Researcher: The target is a rhodanese domain-containing protein from Helicobacter.

Target sequence: MQYYGKNYKSLAKAVYKEDLKDILENEEWICVDIRMPEDFRRGHLRGARNITTQEELQEVLNQDKKILINCYLGHSASLLGTDLVEAGYLNIYYLDEAVANCL

Starting nanobody sequence: DVQLVESGGGLVQPGGSLRLSCAASGFPVNSRLMGWFRQAPGKEREFIGAIFPRSGIVFYAVSVKGRFTISRDNSKNTLYLQMNSLRPEDTAVYYCAAPVRKGGLLTGKLYWGQGTLVTVSS

The two are predicted to dock like this:
């Protein structure tokens, strides 16, 4: 097994602020924000979806696209990334930075 | 030898609360995806929500989001379902489940508990 990430380790592949220009507004990607809705409304990555239910998560996982997960700081996203890779999902990425620094 | 045992069901008035427990043996509750399901009389078993092992992140079915909370206590090896604002349509037998395959999803083969009955009635 190979782990990724400079700040938080994950089986999912790490993404950094400099990568976002190629990911945001790219139809090959879906950006998922797992923060609380109140914080999502205050600011989020362009085009990100605030995923809060299993139906929403499964809909995203069923699409044949690369999935970028962000939380507040990267830690929860890194752990969920590992959970999803272990469950067999191959195109899982996480933002290994505080999302506030990427707005 | 995997075993799941639910408890805490009972009769409750609409608007009331109940907390269900699922005692697990044979594996740590934080080592697998775990979930709650329910089955009302004459209906198919319905997914309620799941907790991911490493992250502890919970995703709920739309029908219960905001009213039900899934949690676990790793020291007691127990999964919980806190049910608030109960309605008559929440009447069902409630089951906890875990995948037979380590790393599996709740869409494959599952270990099941025996179920615990929740009745919401005036």
């Amino acid at each position: 097994m190979q782990y990724y990430g400079k700040n938080y380790k994950s089986l999912a592949k790490a993404v950094y602020k400099e990568d976002l220009k190629d990911i945001l507004e790219n139809e090959e990607w879906i950006c998922v924000d797992i923060r609380m809705p109140e914080d999502f409304r205050r600011g989020h990555l362009r085009g990100a979806r605030n995923i809060t239910t299993q139906e929403e998560l499964q809909e995203v996982l069923n699409q044949d696209k690369k999935i970028l997960i962000n939380c507040y700081l990267g830690h929860s996203a890194s752990l969920l990334g590992t959970d999803l890779v272990e469950a067999g999902y191959l195109n899982i990425y996480y933002l290994d930075e505080a999302v506030a620094n990427c707005l | 030898d995997v075993q799941l045992v639910e408890s805490g069901g009972g009769l409750v008035q609409p608007g009331g609360s109940l907390r269900l427990s699922c005692a697990a043996s044979g594996f740590p509750v934080n080592s697998r995806l775990m979930g709650w399901f329910r089955q009302a009389p004459g209906k198919e078993r319905e997914f309620i929500g799941a907790i991911f092992p490493r992250s502890g992140i919970v995703f709920y079915a739309v029908s219960v989001k905001g009213r039900f909370t899934i949690s676990r206590d790793n020291s007691k090896n127990t999964l919980y379902l806190q049910m608030n604002s109960l309605r008559p349509e929440d009447t069902a037998v409630y089951y906890c489940a875990a995948p037979v395959r380590k790393g599996g999803l709740l869409t494959g083969k599952l270990y099941w508990g025996q179920g615990t009955l929740v009745t919401v009635s005036s």

Modeller: All structures and binding effects here are predictions, not measurements, and may be mistaken.

Researcher: Numbering sequentially along each chain, the first nanobody mutant combines S55->M and F59->Y in CDR2. What happens?

Modeller: In the starting design, our reference, S55 hydrogen-bonds to target D83 and touches L79 and L80, while F59 lies against target I51, T53, Q54 and L57. Predicted binding is much weaker, and the mutant has no reliable pose. Methionine cannot replace the serine hydroxyl, and tyrosine adds a polar group to a packed ring, so either could be responsible.

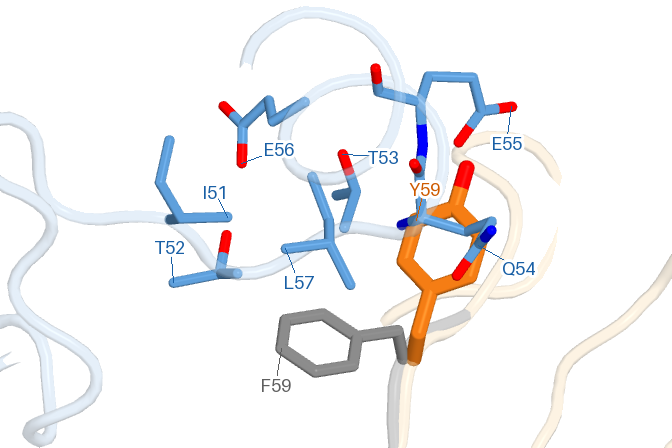
F59->Y overlaid on the reference pose, with the old side chain gray, the new one orange and target residues, including I51, T53, Q54 and L57, blue. Throughout, dashed lines are the polar contacts of just the one model drawn; the description keeps to bonds found in a majority of the models.

Researcher: What about R54->G in the same loop?

Modeller: The arginine rests on target T82 and D83, forms a salt bridge with E86 and hydrogen-bonds to D83 through its backbone. The substitution is predicted to be deleterious. The new contacts are uncertain, but glycine removes all side-chain packing and may make the loop too flexible.

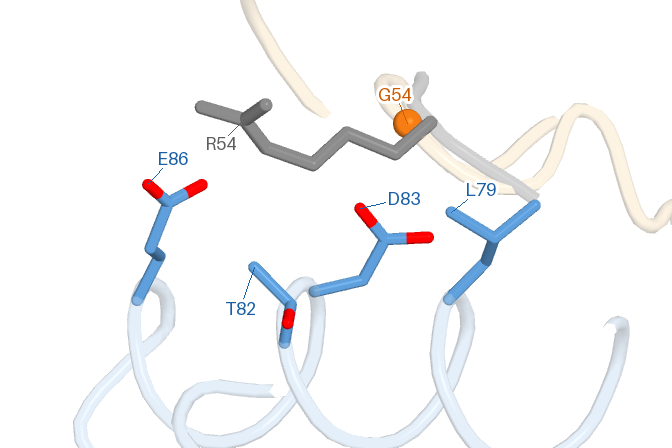
R54->G beside target L79, T82, D83 and E86.

Researcher: How does F59->D fare?

Modeller: It replaces the ring that covers target I51, T53, Q54 and L57, and the predicted loss is large. No dependable binding arrangement emerges. Aspartate is short and charged, and burying it beside isoleucine and leucine would probably cost its hydration while returning little packing.

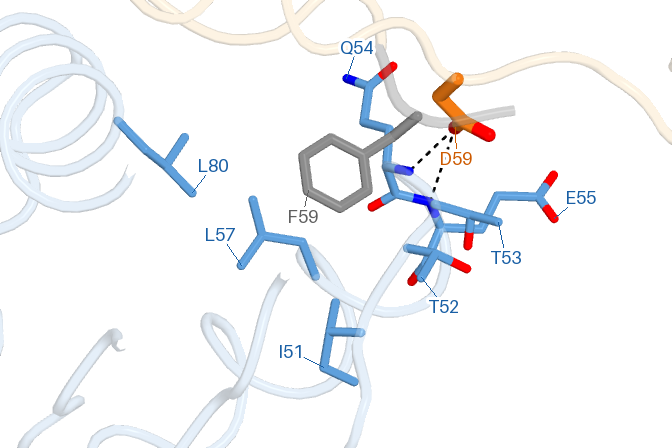
F59->D with target I51, T53, Q54, L57 and L80.

Researcher: And S55->L on its own?

Modeller: The serine sits by target L79 and L80, bonding to D83 through both backbone and side chain. With leucine, the modelled interaction gets far weaker. The nanobody cannot be placed with confidence, but leucine lacks the hydroxyl and is probably too bulky this close to the target helix, despite its hydrophobic neighbours.

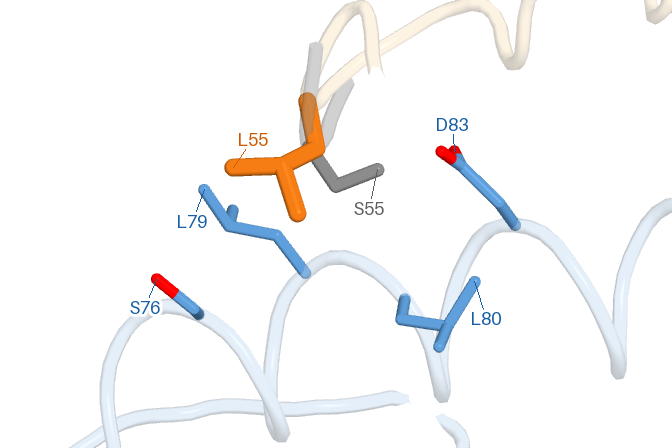
S55->L near target S76, L79, L80 and D83.

Researcher: Suppose F59->Q is paired with L105->V in CDR3.

Modeller: F59 contacts the target patch around I51 and L57, and L105 touches target A87 and Y89. The pair is predicted to be strongly deleterious, leaving the pose unresolved. A flexible, polar glutamine seems a poor substitute for a flat hydrophobic ring, although the shorter CDR3 side chain could also contribute.

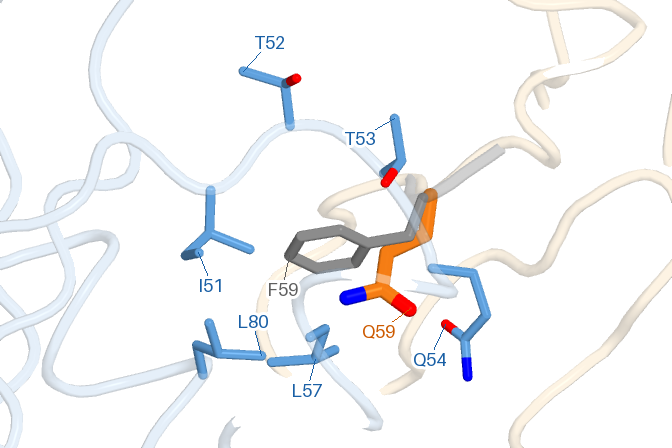
F59->Q overlaid on the reference pose, with target I51, T53, Q54 and L57.

Researcher: What if L105->V comes with F52->H in CDR2 instead?

Modeller: Binder F52 nestles among target L57, L80, D83 and L84, while L105 meets target A87 and Y89. Predicted binding is weaker, with no trustworthy contacts to inspect. Histidine keeps a flat ring but is smaller and more polar, which may suit those leucines less well. Its effect cannot be separated from the valine's.

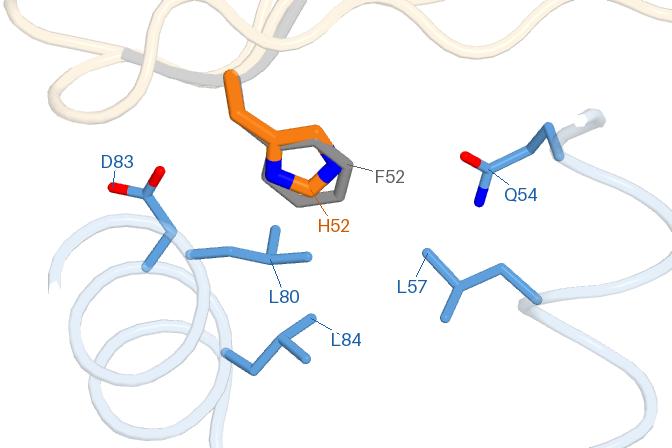
F52->H among target Q54, L57, L80, D83 and L84.

Researcher: What does F52->R do?

Modeller: The phenylalanine touches acidic D83 on the target as well as L57, L80 and L84. Arginine brings a large predicted loss, and its placement is uncertain. It could in principle pair with the aspartate, but the surrounding leucines probably make this a poor place for a charge.

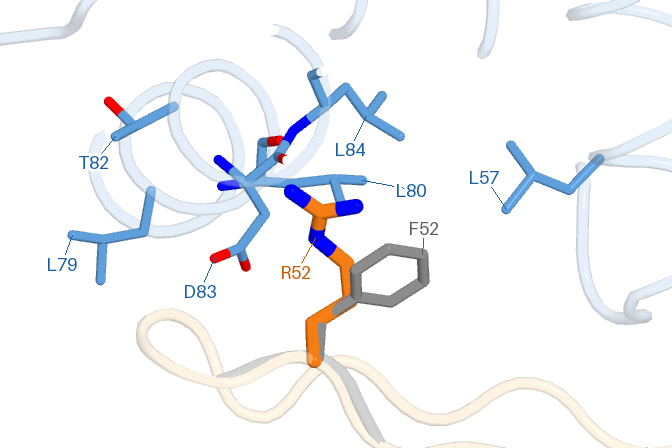
F52->R overlaid on the reference pose, with target L57, L80, D83 and L84.

Researcher: How about S55->N together with F59->V?

Modeller: S55 supplies hydrogen bonds to target D83, and F59 spans target I51, T53, Q54 and L57. The modelled interaction gets much weaker and yields no convincing pose. Asparagine can hydrogen-bond but may be too long for the serine's place, and valine lacks the ring's reach. Either or both could matter.

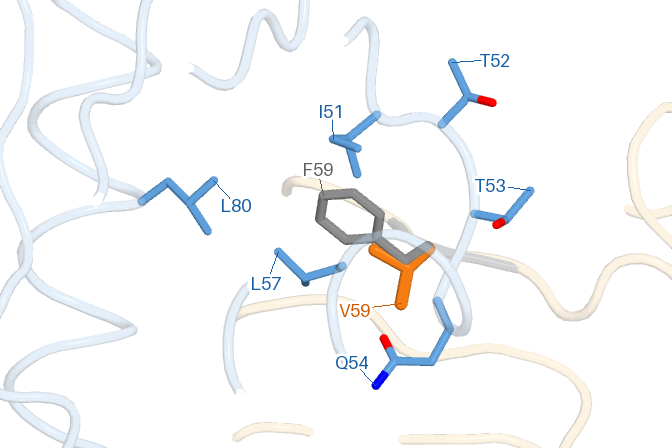
F59->V overlaid on the reference pose, with target I51, T53, Q54 and L57.

Researcher: What is predicted for V58->P?

Modeller: This CDR2 valine makes no consistent contact with the target. The result is a predicted loss with an uncertain pose, so direct contacts do not explain it. Proline restricts the backbone and removes its amide hydrogen, which might displace the neighbouring binder residues I57 and F59.

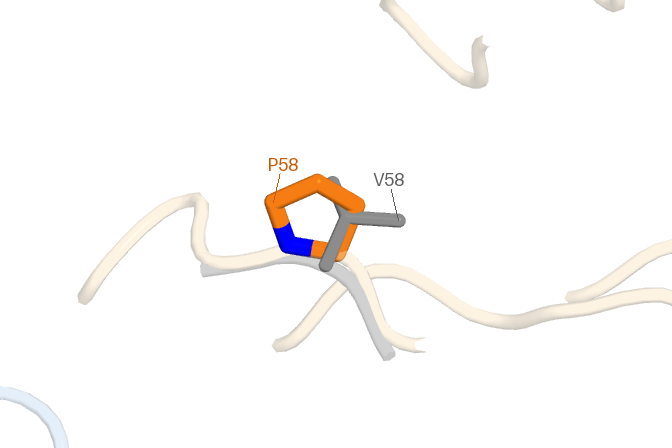
V58->P, with no target residue close enough to be drawn.

Researcher: And P53->Y, also in CDR2?

Modeller: The proline leans against target D83. Tyrosine there is predicted to be deleterious, and the bound geometry is unclear. Proline may help shape the turn that presents binder residues 54 and 55 to that aspartate, or the large ring may simply lack room.

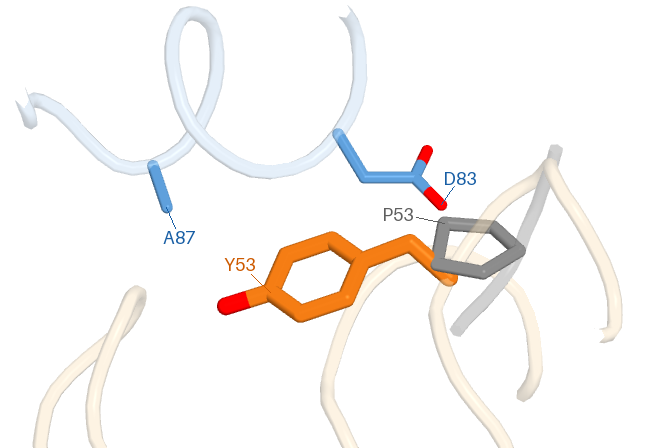
P53->Y beside target D83 and A87.

Researcher: How does F52->I compare with the reference?

Modeller: It exchanges the ring lying among target L57, L80, D83 and L84 for a branched aliphatic group. Predicted binding is far weaker. There is no reliable pose, but the result suggests that hydrophobicity alone is insufficient and that the ring's length and flat shape matter.

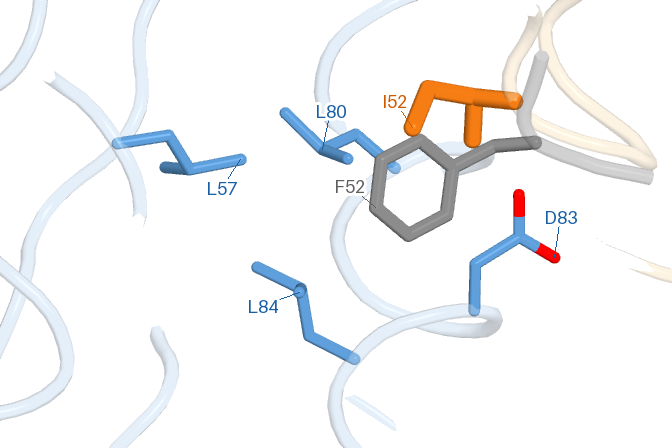
F52->I among target L57, L80, D83 and L84.

Researcher: What about F52->D?

Modeller: Again the starting point is the ring between the target's leucines and D83. The predicted loss is large, and no new contacts can be assigned. Aspartate would probably leave the hydrophobic surface uncovered while putting a negative charge next to another.

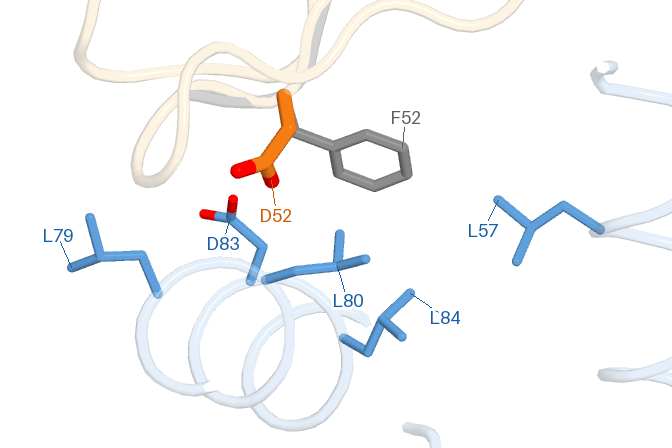
F52->D overlaid on the reference pose, with target L57, L80, D83 and L84.

Researcher: Take F52->N with S55->L.

Modeller: Both original residues touch target L80 and D83, with F52 also reaching L57 and L84, and S55 reaching L79. This mutant is predicted to be highly deleterious and has no settled pose. S55->L alone already gives a large predicted loss, so the pair says little about asparagine, though a small amide is unlikely to replace the ring's packing.

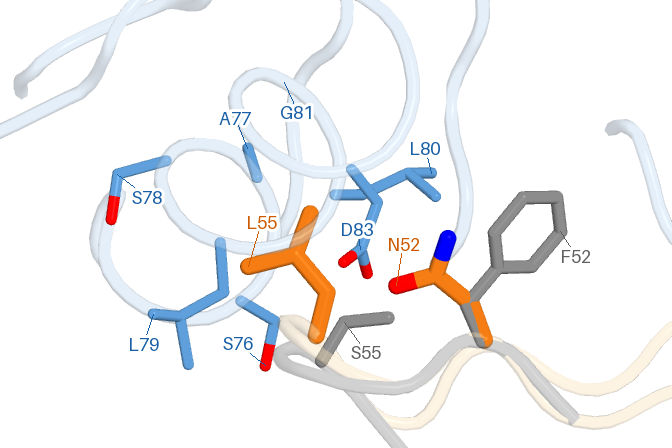
F52->N and S55->L overlaid on the reference pose, with target S76, L79, L80 and D83.

Researcher: What comes of R54->H plus S55->W?

Modeller: R54 and S55 both hydrogen-bond to target D83, and the arginine also pairs with target E86. The modelled interaction gets far weaker, with the nanobody's position in doubt. Tryptophan may crowd the serine's site, as leucine seems to, but the histidine's share is unknown.

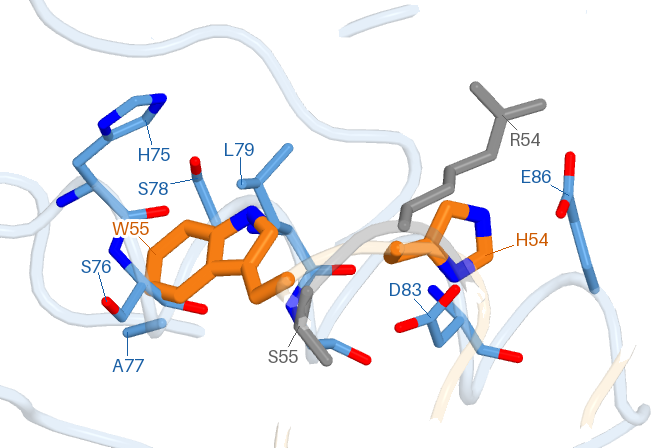
R54->H and S55->W overlaid on the reference pose, with target L79, L80, D83 and E86.

Researcher: And F52->Y with R54->I?

Modeller: F52 sits among target L57, L80, D83 and L84, and R54 contacts target T82, D83 and E86. This is a predicted gain, and the mutant becomes the reference. Y52 keeps the ring's contacts and adds a hydrogen bond to target Q54. I54 gives up the salt bridge but touches target L79, keeping the packing against T82 and D83 and the backbone bond to D83. Elsewhere, binder F59 reaches target L80, and binder K65 hydrogen-bonds to target T52. The added hydrophobic packing may outweigh the salt bridge, though this mutant alone cannot assign the credit.

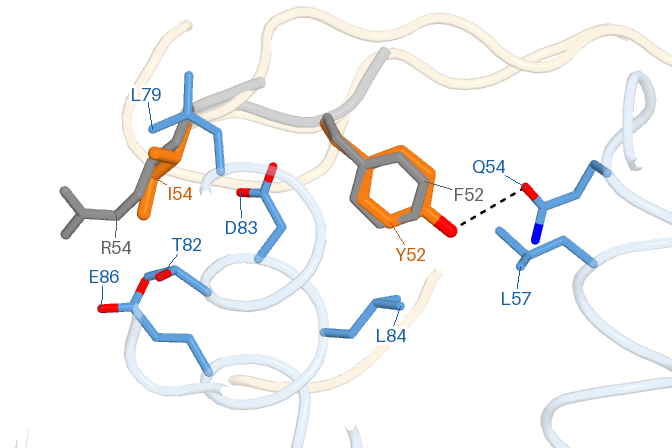
F52->Y and R54->I with target Q54, L57, L79, D83, L84 and E86.

Researcher: From that reference, what do Y52->F and K102->R do?

Modeller: Y52 lies among the target's leucines and bonds to its Q54, while K102 in CDR3 only grazes target E86. Predicted binding is stronger, so both substitutions are carried forward. F52 keeps the packing without the hydrogen bond, R102 has no lasting target contact, and binder L105 picks up contacts with target A87 and Y89. The two effects cannot be separated, but the hydroxyl appears dispensable, which points to I54 as the likelier source of the previous gain.

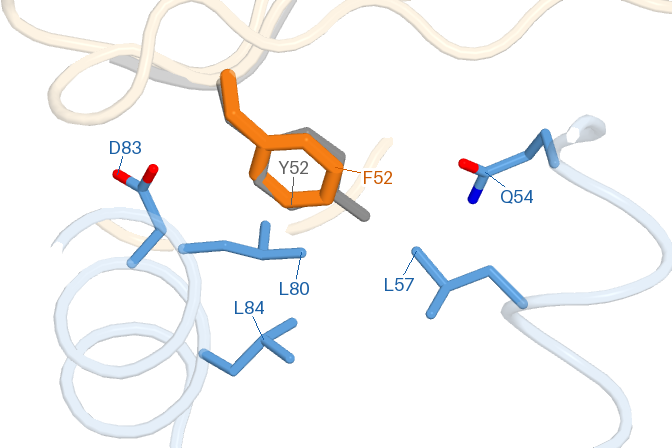
Y52->F among target Q54, L57, L80, D83 and L84.

Researcher: What happens with P99->V?

Modeller: This CDR3 proline has no regular contact with the target. The substitution is predicted to be beneficial and joins the reference. Valine makes no regular contact either, while binder F59 loses a contact with target T52 and binder L105 leaves target A87 and Y89. The contacts do not explain the gain. Releasing the proline's constraint might let CDR3 adopt a more favorable shape.

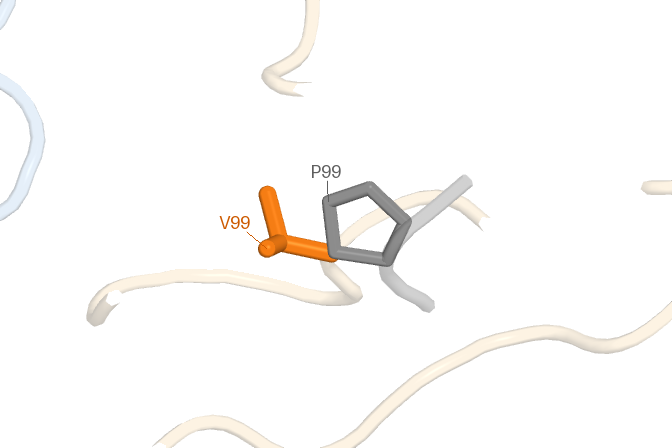
P99->V, with no target residue near enough to show.

Researcher: And R101->G in the same loop?

Modeller: The arginine does not engage the target in any sustained way. Its replacement is predicted to be neutral, so the reference stays as it is. Glycine makes no sustained contact either, suggesting that this side chain contributes little to the interface.

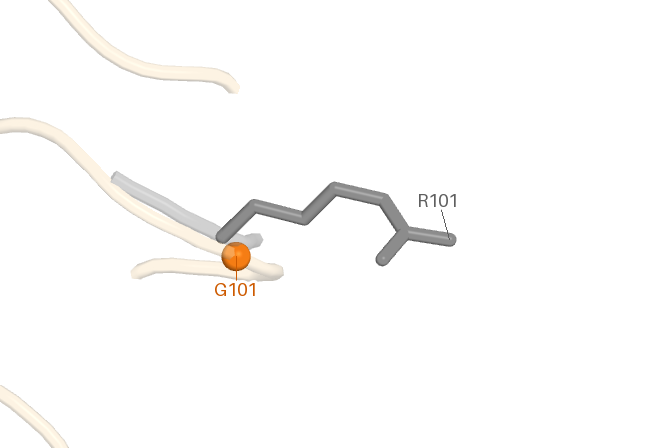
R101->G, with no target residue within drawing range.

Researcher: Which design comes out best overall?

Modeller: It is the starting nanobody with R54->I, P99->V and K102->R. Its predicted binding is much stronger than the start's, and its interface is modelled with confidence.

Final sequence: DVQLVESGGGLVQPGGSLRLSCAASGFPVNSRLMGWFRQAPGKEREFIGAIFPISGIVFYAVSVKGRFTISRDNSKNTLYLQMNSLRPEDTAVYYCAAVVRRGGLLTGKLYWGQGTLVTVSS

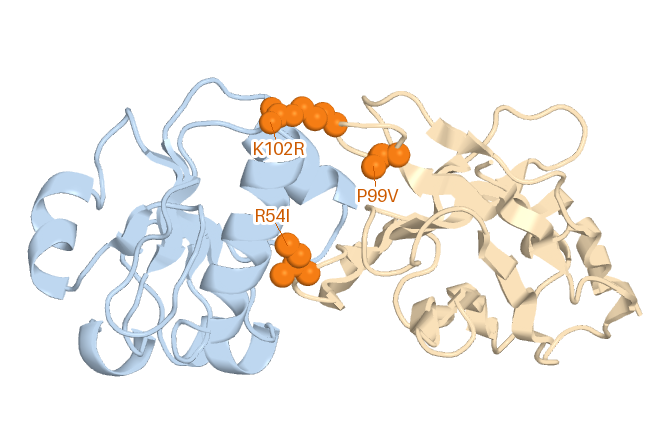
The whole final complex, with the target pale blue, the binder pale orange and the side chains that differ from the start as orange spheres.

Researcher: What does this target want from a binder?

Modeller: The predictions favor an interface carried by CDR2, with hydrophobic packing around hydrogen bonds to target D83. Binder position 52 prefers phenylalanine or tyrosine against target L57, L80 and L84, and position 59 prefers phenylalanine over target I51, T53, Q54, L57 and L80. Small, hydrogen-bonding serine suits binder position 55, proline suits 53, and isoleucine at 54 touches target L79 while its backbone holds D83. The salt bridge to target E86 appears unnecessary.

In support, binder I57 touches target L80, framework residues F47, Y60, V62 and K65 meet the target stretch from T52 to E55, and binder G103 forms a backbone hydrogen bond with target A87, though no mutant tests these positions. In CDR3, the predictions favor valine over proline at 99, probably indirectly. They argue against charged or branched aliphatic residues at binder position 52, charge at 59, bulk at 55, glycine at 54, tyrosine at 53 and proline at 58.